# A nanobody against a TACK group protein kinase

The binder, a nanobody, covers a strand edge and neighbouring helices on the target, a non-specific serine/threonine protein kinase from the TACK group. Every structure and binding effect here is computed, and none is measured.

Target: MWIVVLAFRERVEKKLHEEEKEYEIEQLMKEKRSEEYEVLEEVFDRSTLMVIYDFMNSGTIDRIYGVVKAGKESRVYWGKDKAGNELAIKIYLTVSAEFRKGMLKYIEGDPRFKNVKRDTRSLIFAWAQKEFKNLEQALAAKVRVPKPIAVRNNVLIMEFIGKNGIGAPSMKEQPPENPERIYKMLITYLKRLYQKAELVHGDLSEYNIMIWKGRPVLFDMSQAVPLSHPMADFLLNRDIANINRFFHRLGVKVLPPNEFHRVVTGIGSA

Starting binder: QVQLVESGGGLVQVGGSLRLSCVVSGSLFNLAALGWYRQAPGKRREMVADIGLLSSPDYAGSVKGRFTISRDNAKKTSYLQMNNVKPEDTGVYYCRLFAQGDYWGQGTQVTVSS

Numbering is sequential along each chain, not an antibody scheme. All mutations are in the binder, and the starting design is the current lead until a mutant displaces it.

## The strand edge and R63

Q: Binder L31 in CDR1 touches target V43, V67 and R75, with a backbone bond to V67. Is a colleague correct that L to D at position 31 changes predicted binding?

A: No, it is comparable. D31 keeps the backbone bond, forms a salt bridge with R75 and hydrogen-bonds to Y77, perhaps offsetting the lost V43 contact.

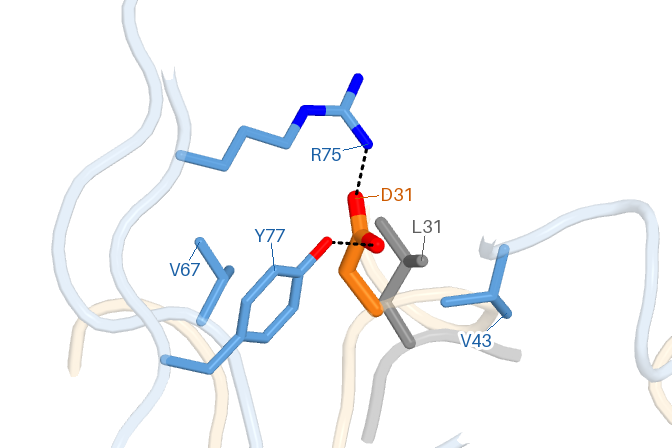
L to D at position 31 near V43, V67, R75 and Y77, with the old side chain gray, the new orange and target residues blue. Dashes in these pictures mark polar contacts in a single prediction; the discussion ignores those that don't recur across predictions.

Q: Binder D58 forms a salt bridge with target R63, and A99 grazes V67. Which way does predicted affinity move with D to E at position 58 and A to G at position 99?

A: Downward, with no reliable pose. Glycine may loosen CDR3, but neither mutation is isolated.

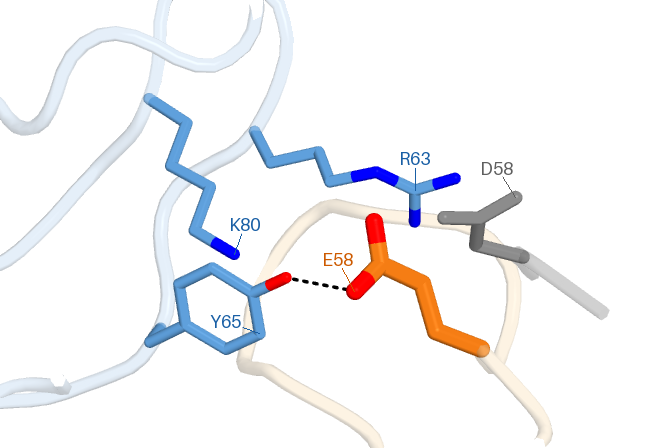
D to E at position 58 near target R63, Y65 and K80.

Q: Binder Q100 bonds backbone to backbone with target V67. Where does Q to K at position 100, together with D to E at position 58 beside R63, stand in predicted binding?

A: Behind the current lead. The pose is uncertain, so contacts cannot show which mutation is responsible.

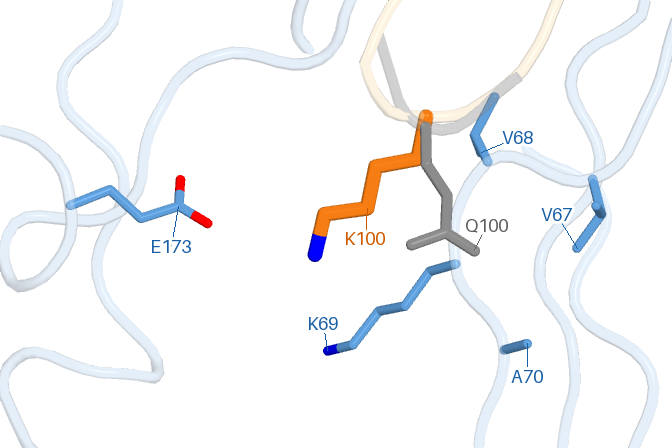
Q to K at position 100 near target V67, K69 and A70.

Q: Binder S55 rests against target R63. Does S to I at position 55 weaken or strengthen the modelled grip?

A: It weakens it. No trustworthy pose emerges, though a branched side chain may crowd this spot.

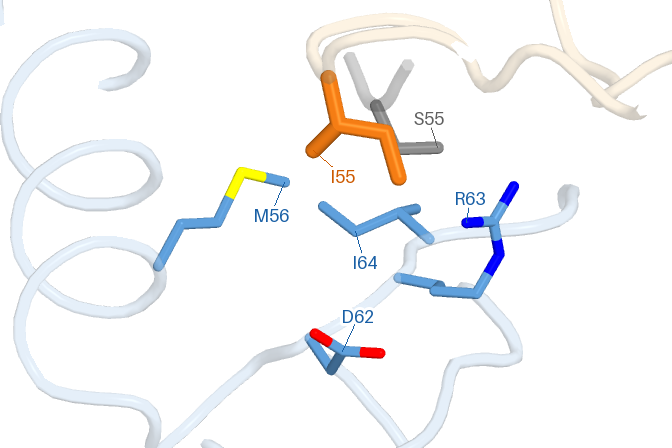
S to I at position 55 near target M56, R63 and I64.

## The face around Y65 and W78

Q: Binder A33 touches target Y65, and D58 pairs with R63. Are A to L at position 33 and D to E at position 58 worth keeping?

A: Yes, predicted binding improves greatly, and this mutant becomes the current lead. Both contacts persist, while binder D50 gains a salt bridge to R63, and L53 gains I64 contact and a backbone bond to Y65. Leucine may cover the Y65 ring better, although neither mutation is tested alone.

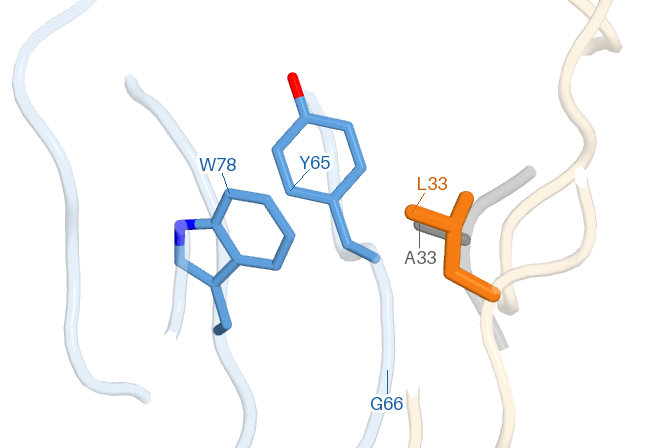
A to L at position 33 near target Y65, G66 and W78.

Q: Binder L31 meets target V43, V67 and R75, while F98 covers G66, V68, W78 and G165. Should I expect a boost from L to Y at position 31 and F to L at position 98?

A: No, expect little change. Y31 adds Y77 contact and a hydrogen bond to R75, but L98 retains only W78 and G165, and some R63 contacts disappear. Gains and losses may cancel.

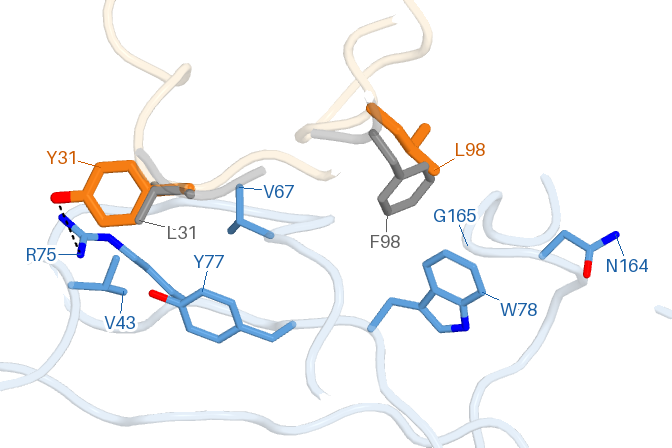
L to Y at position 31 and F to L at position 98 near target R75, Y77 and W78.

## CDR2 between strand and helices

Q: Binder L53 contacts target I64, G66 and Y77, with backbone bonds to I64 and Y65. Is my colleague correct that L to I at position 53 alters predicted binding?

A: No, it stays similar. I53 keeps the backbone bonds and trades G66 for F44, while binder D50 and S55 lose bonds to R63. A similarly sized hydrophobe apparently serves equally well.

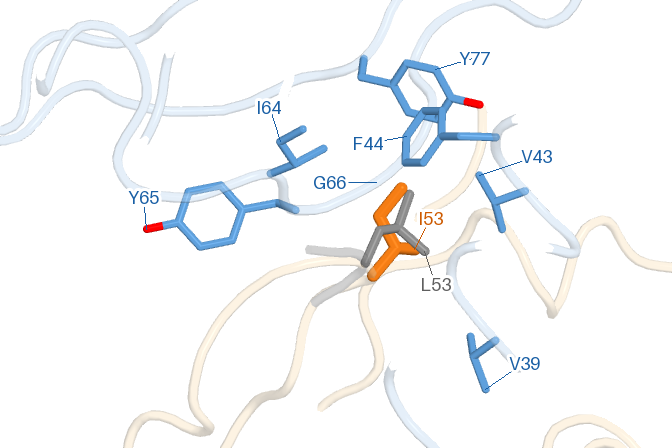
L to I at position 53 near target F44, I64 and Y77.

Q: Binder S56 only brushes target R63. Where does computed affinity go with S to P at position 56?

A: It stays about where it is. Proline makes equally little contact, which may explain the tolerance, although binder D50 loses its salt bridge.

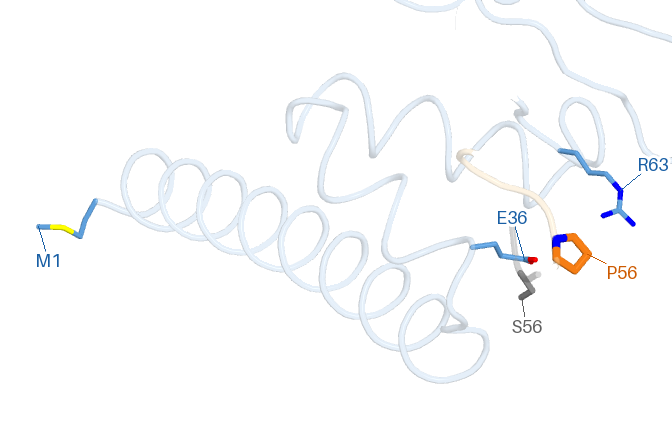
S to P at position 56 near target M1, E36 and R63.

Q: Binder S55 now hydrogen-bonds to target R63. How does S to A at position 55 compare in predicted binding?

A: It is level with the current lead. Alanine still touches R63, though the hydrogen bond and binder D50's salt bridge go. Small size seems to matter more than the hydroxyl.

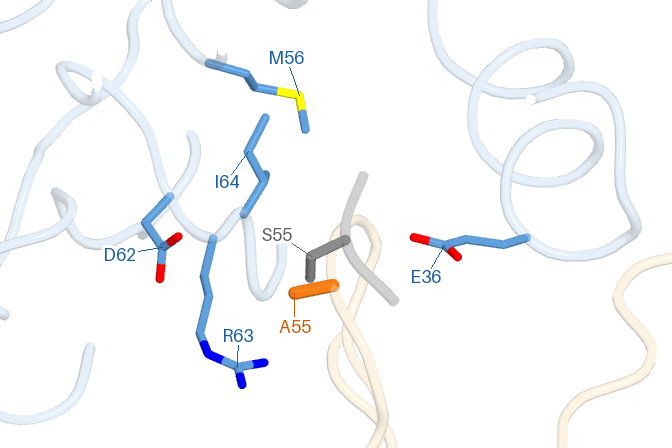
S to A at position 55 near target M56, R63 and I64.

Q: Binder L54 nestles among target L40, I52, M56 and I64. Does L to V at position 54 loosen or tighten the modelled hold?

A: It loosens it. V54 gains a backbone bond to I64 but loses I52, suggesting that valine is too short for this hydrophobic patch.

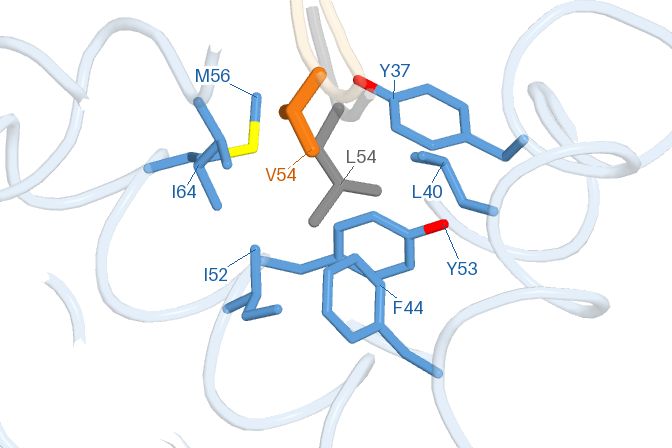
L to V at position 54 near target L40, I52, M56 and I64.

Q: Binder L53 lies against target I64, G66 and Y77. Is L to W at position 53 worth adopting?

A: Yes, predicted binding improves, making this the current lead. The pose shifts, and W53 reaches F44, L49, I52 and I91 while keeping I64, Y77 and the backbone bonds. Its broad ring probably fills a hydrophobic pocket, outweighing contacts lost by binder L31 and L54.

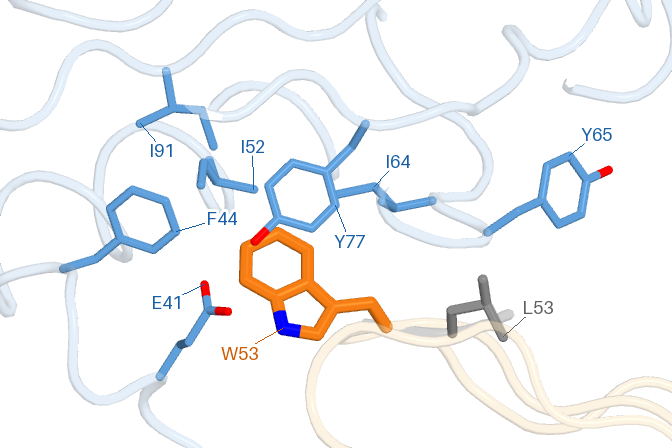
L to W at position 53 near target F44, I52, Y77 and I91.

## Beside R63 and I64

Q: Binder N30 has no lasting target contact, while S55 now hydrogen-bonds to the backbone of target I64. Should N to G at position 30 and S to F at position 55 boost binding?

A: No, expect a steep decline, with no dependable pose. Crowding by phenylalanine is plausible, but glycine could contribute too.

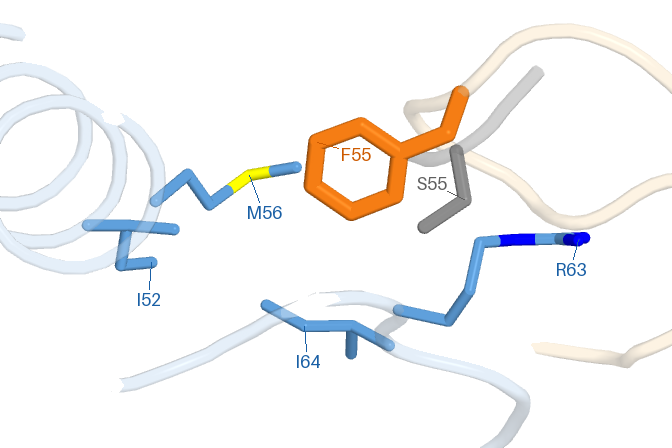
S to F at position 55 near target I52, M56, R63 and I64.

Q: Binder D50 and S56 both hydrogen-bond to target R63, and D50 also pairs with its charge. Is my colleague correct that D to S at position 50 and S to G at position 56 change predicted binding?

A: Yes, it falls sharply, and the pose is unresolved. Lost charge or a floppier loop could be responsible, though earlier mutants shed that salt bridge harmlessly.

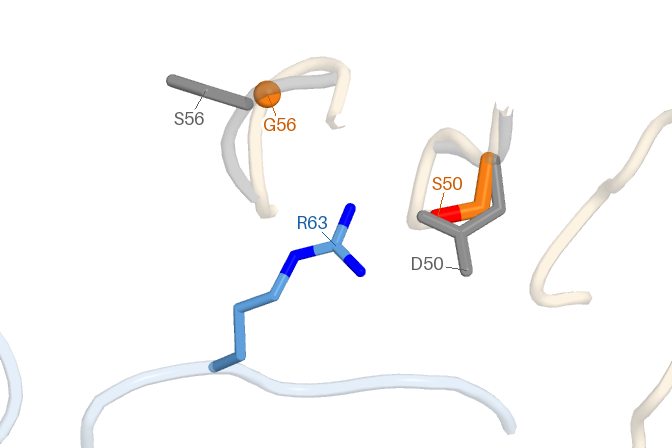
D to S at position 50 and S to G at position 56 near target R63, with the mutant laid onto the earlier pose.

Q: With binder S55 bonded to the backbone of target I64, which way does S to L at position 55 send predicted affinity?

A: Far downward. L55 touches M56 and R63, but the pose shifts, and binder W53 loses I52 and its backbone bonds to I64 and Y65. Bulk here seems to pry the loop off the strand.

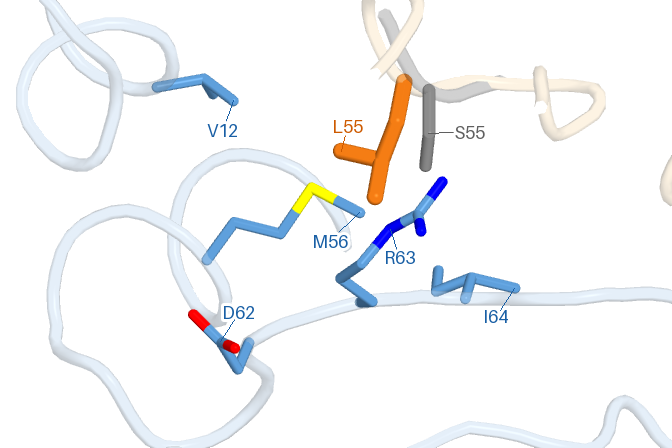
S to L at position 55 near target M56, R63 and I64, with the old binder laid onto the new pose.

## Around Y77

Q: Binder L31 now touches only target V67, to which its backbone also bonds. Where does L to H at position 31 stand in predicted binding?

A: Ahead, so it becomes the current lead. In a shifted pose, H31 keeps V67 and hydrogen-bonds to R75 and Y77. Polar pairing probably helps, but aspartate finds the same partners without benefit in the starting design, so contacts alone do not explain the gain.

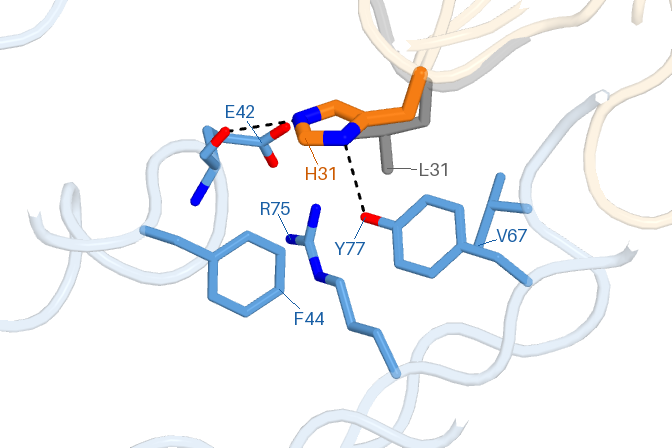
L to H at position 31 near target V67, R75 and Y77, with the old binder laid onto the new pose.

Q: Binder W53 sits among target F44, L49, I52, I64, Y77 and I91. Does W to M at position 53 weaken or strengthen the modelled grip?

A: It weakens it greatly. The pose shifts, and M53 picks up V39, L40 and G66 but loses L49, I52 and I91, while binder D50 loses its salt bridge. A slim, flexible chain apparently cannot replace the ring.

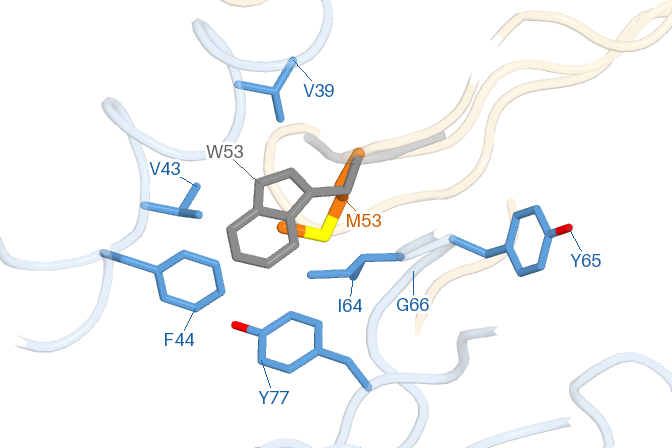
W to M at position 53 near target V39, F44, I64 and Y77.

Q: Starting from W53 in that same pocket, is W to L at position 53 worth keeping?

A: No, predicted binding declines. L53 touches only I64 and Y77 and loses the Y65 backbone bond. This reversal supports the idea that the pocket rewards a large ring.

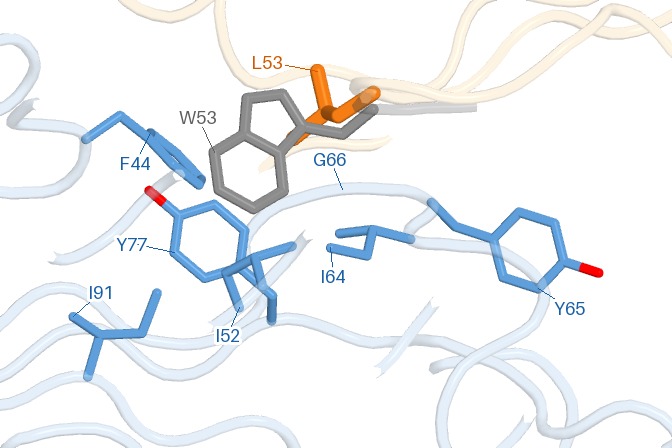
W to L at position 53 near target F44, I52, Y77 and I91.

## What the target wants

The best design carries H31, L33, W53 and E58, and is predicted to bind far better than the start.

Final binder: QVQLVESGGGLVQVGGSLRLSCVVSGSLFNHALLGWYRQAPGKRREMVADIGWLSSPEYAGSVKGRFTISRDNAKKTSYLQMNNVKPEDTGVYYCRLFAQGDYWGQGTQVTVSS

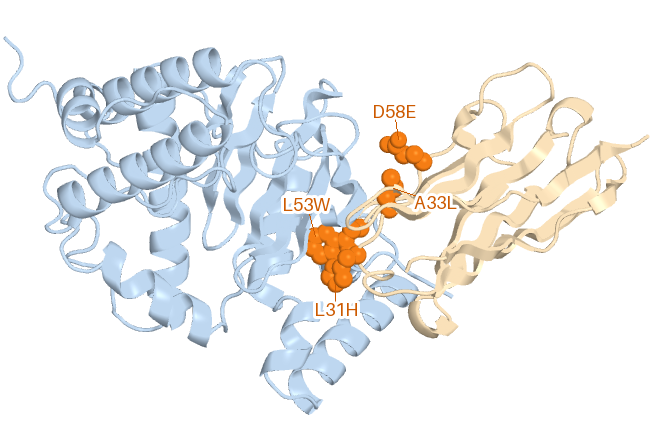
The final complex, with the target pale blue, the binder pale orange and side chains that differ from the start as orange spheres.

The predictions favor a binder whose backbone pairs with the target strand at I64, Y65 and V67. They favor tryptophan at binder position 53 for the hydrophobic pocket, leucine at 54 to reach I52, and histidine at 31 beside R75 and Y77. L33 against Y65 and E58 against R63 are supported only as a pair. Binder D50 also meets R63, and F98 covers V68 and W78, though neither is tested alone.

Position 55 does best small, as serine or alanine. Avoid bulk there, smaller side chains at 53 or 54, and stripping the side chains at 50 and 56 together.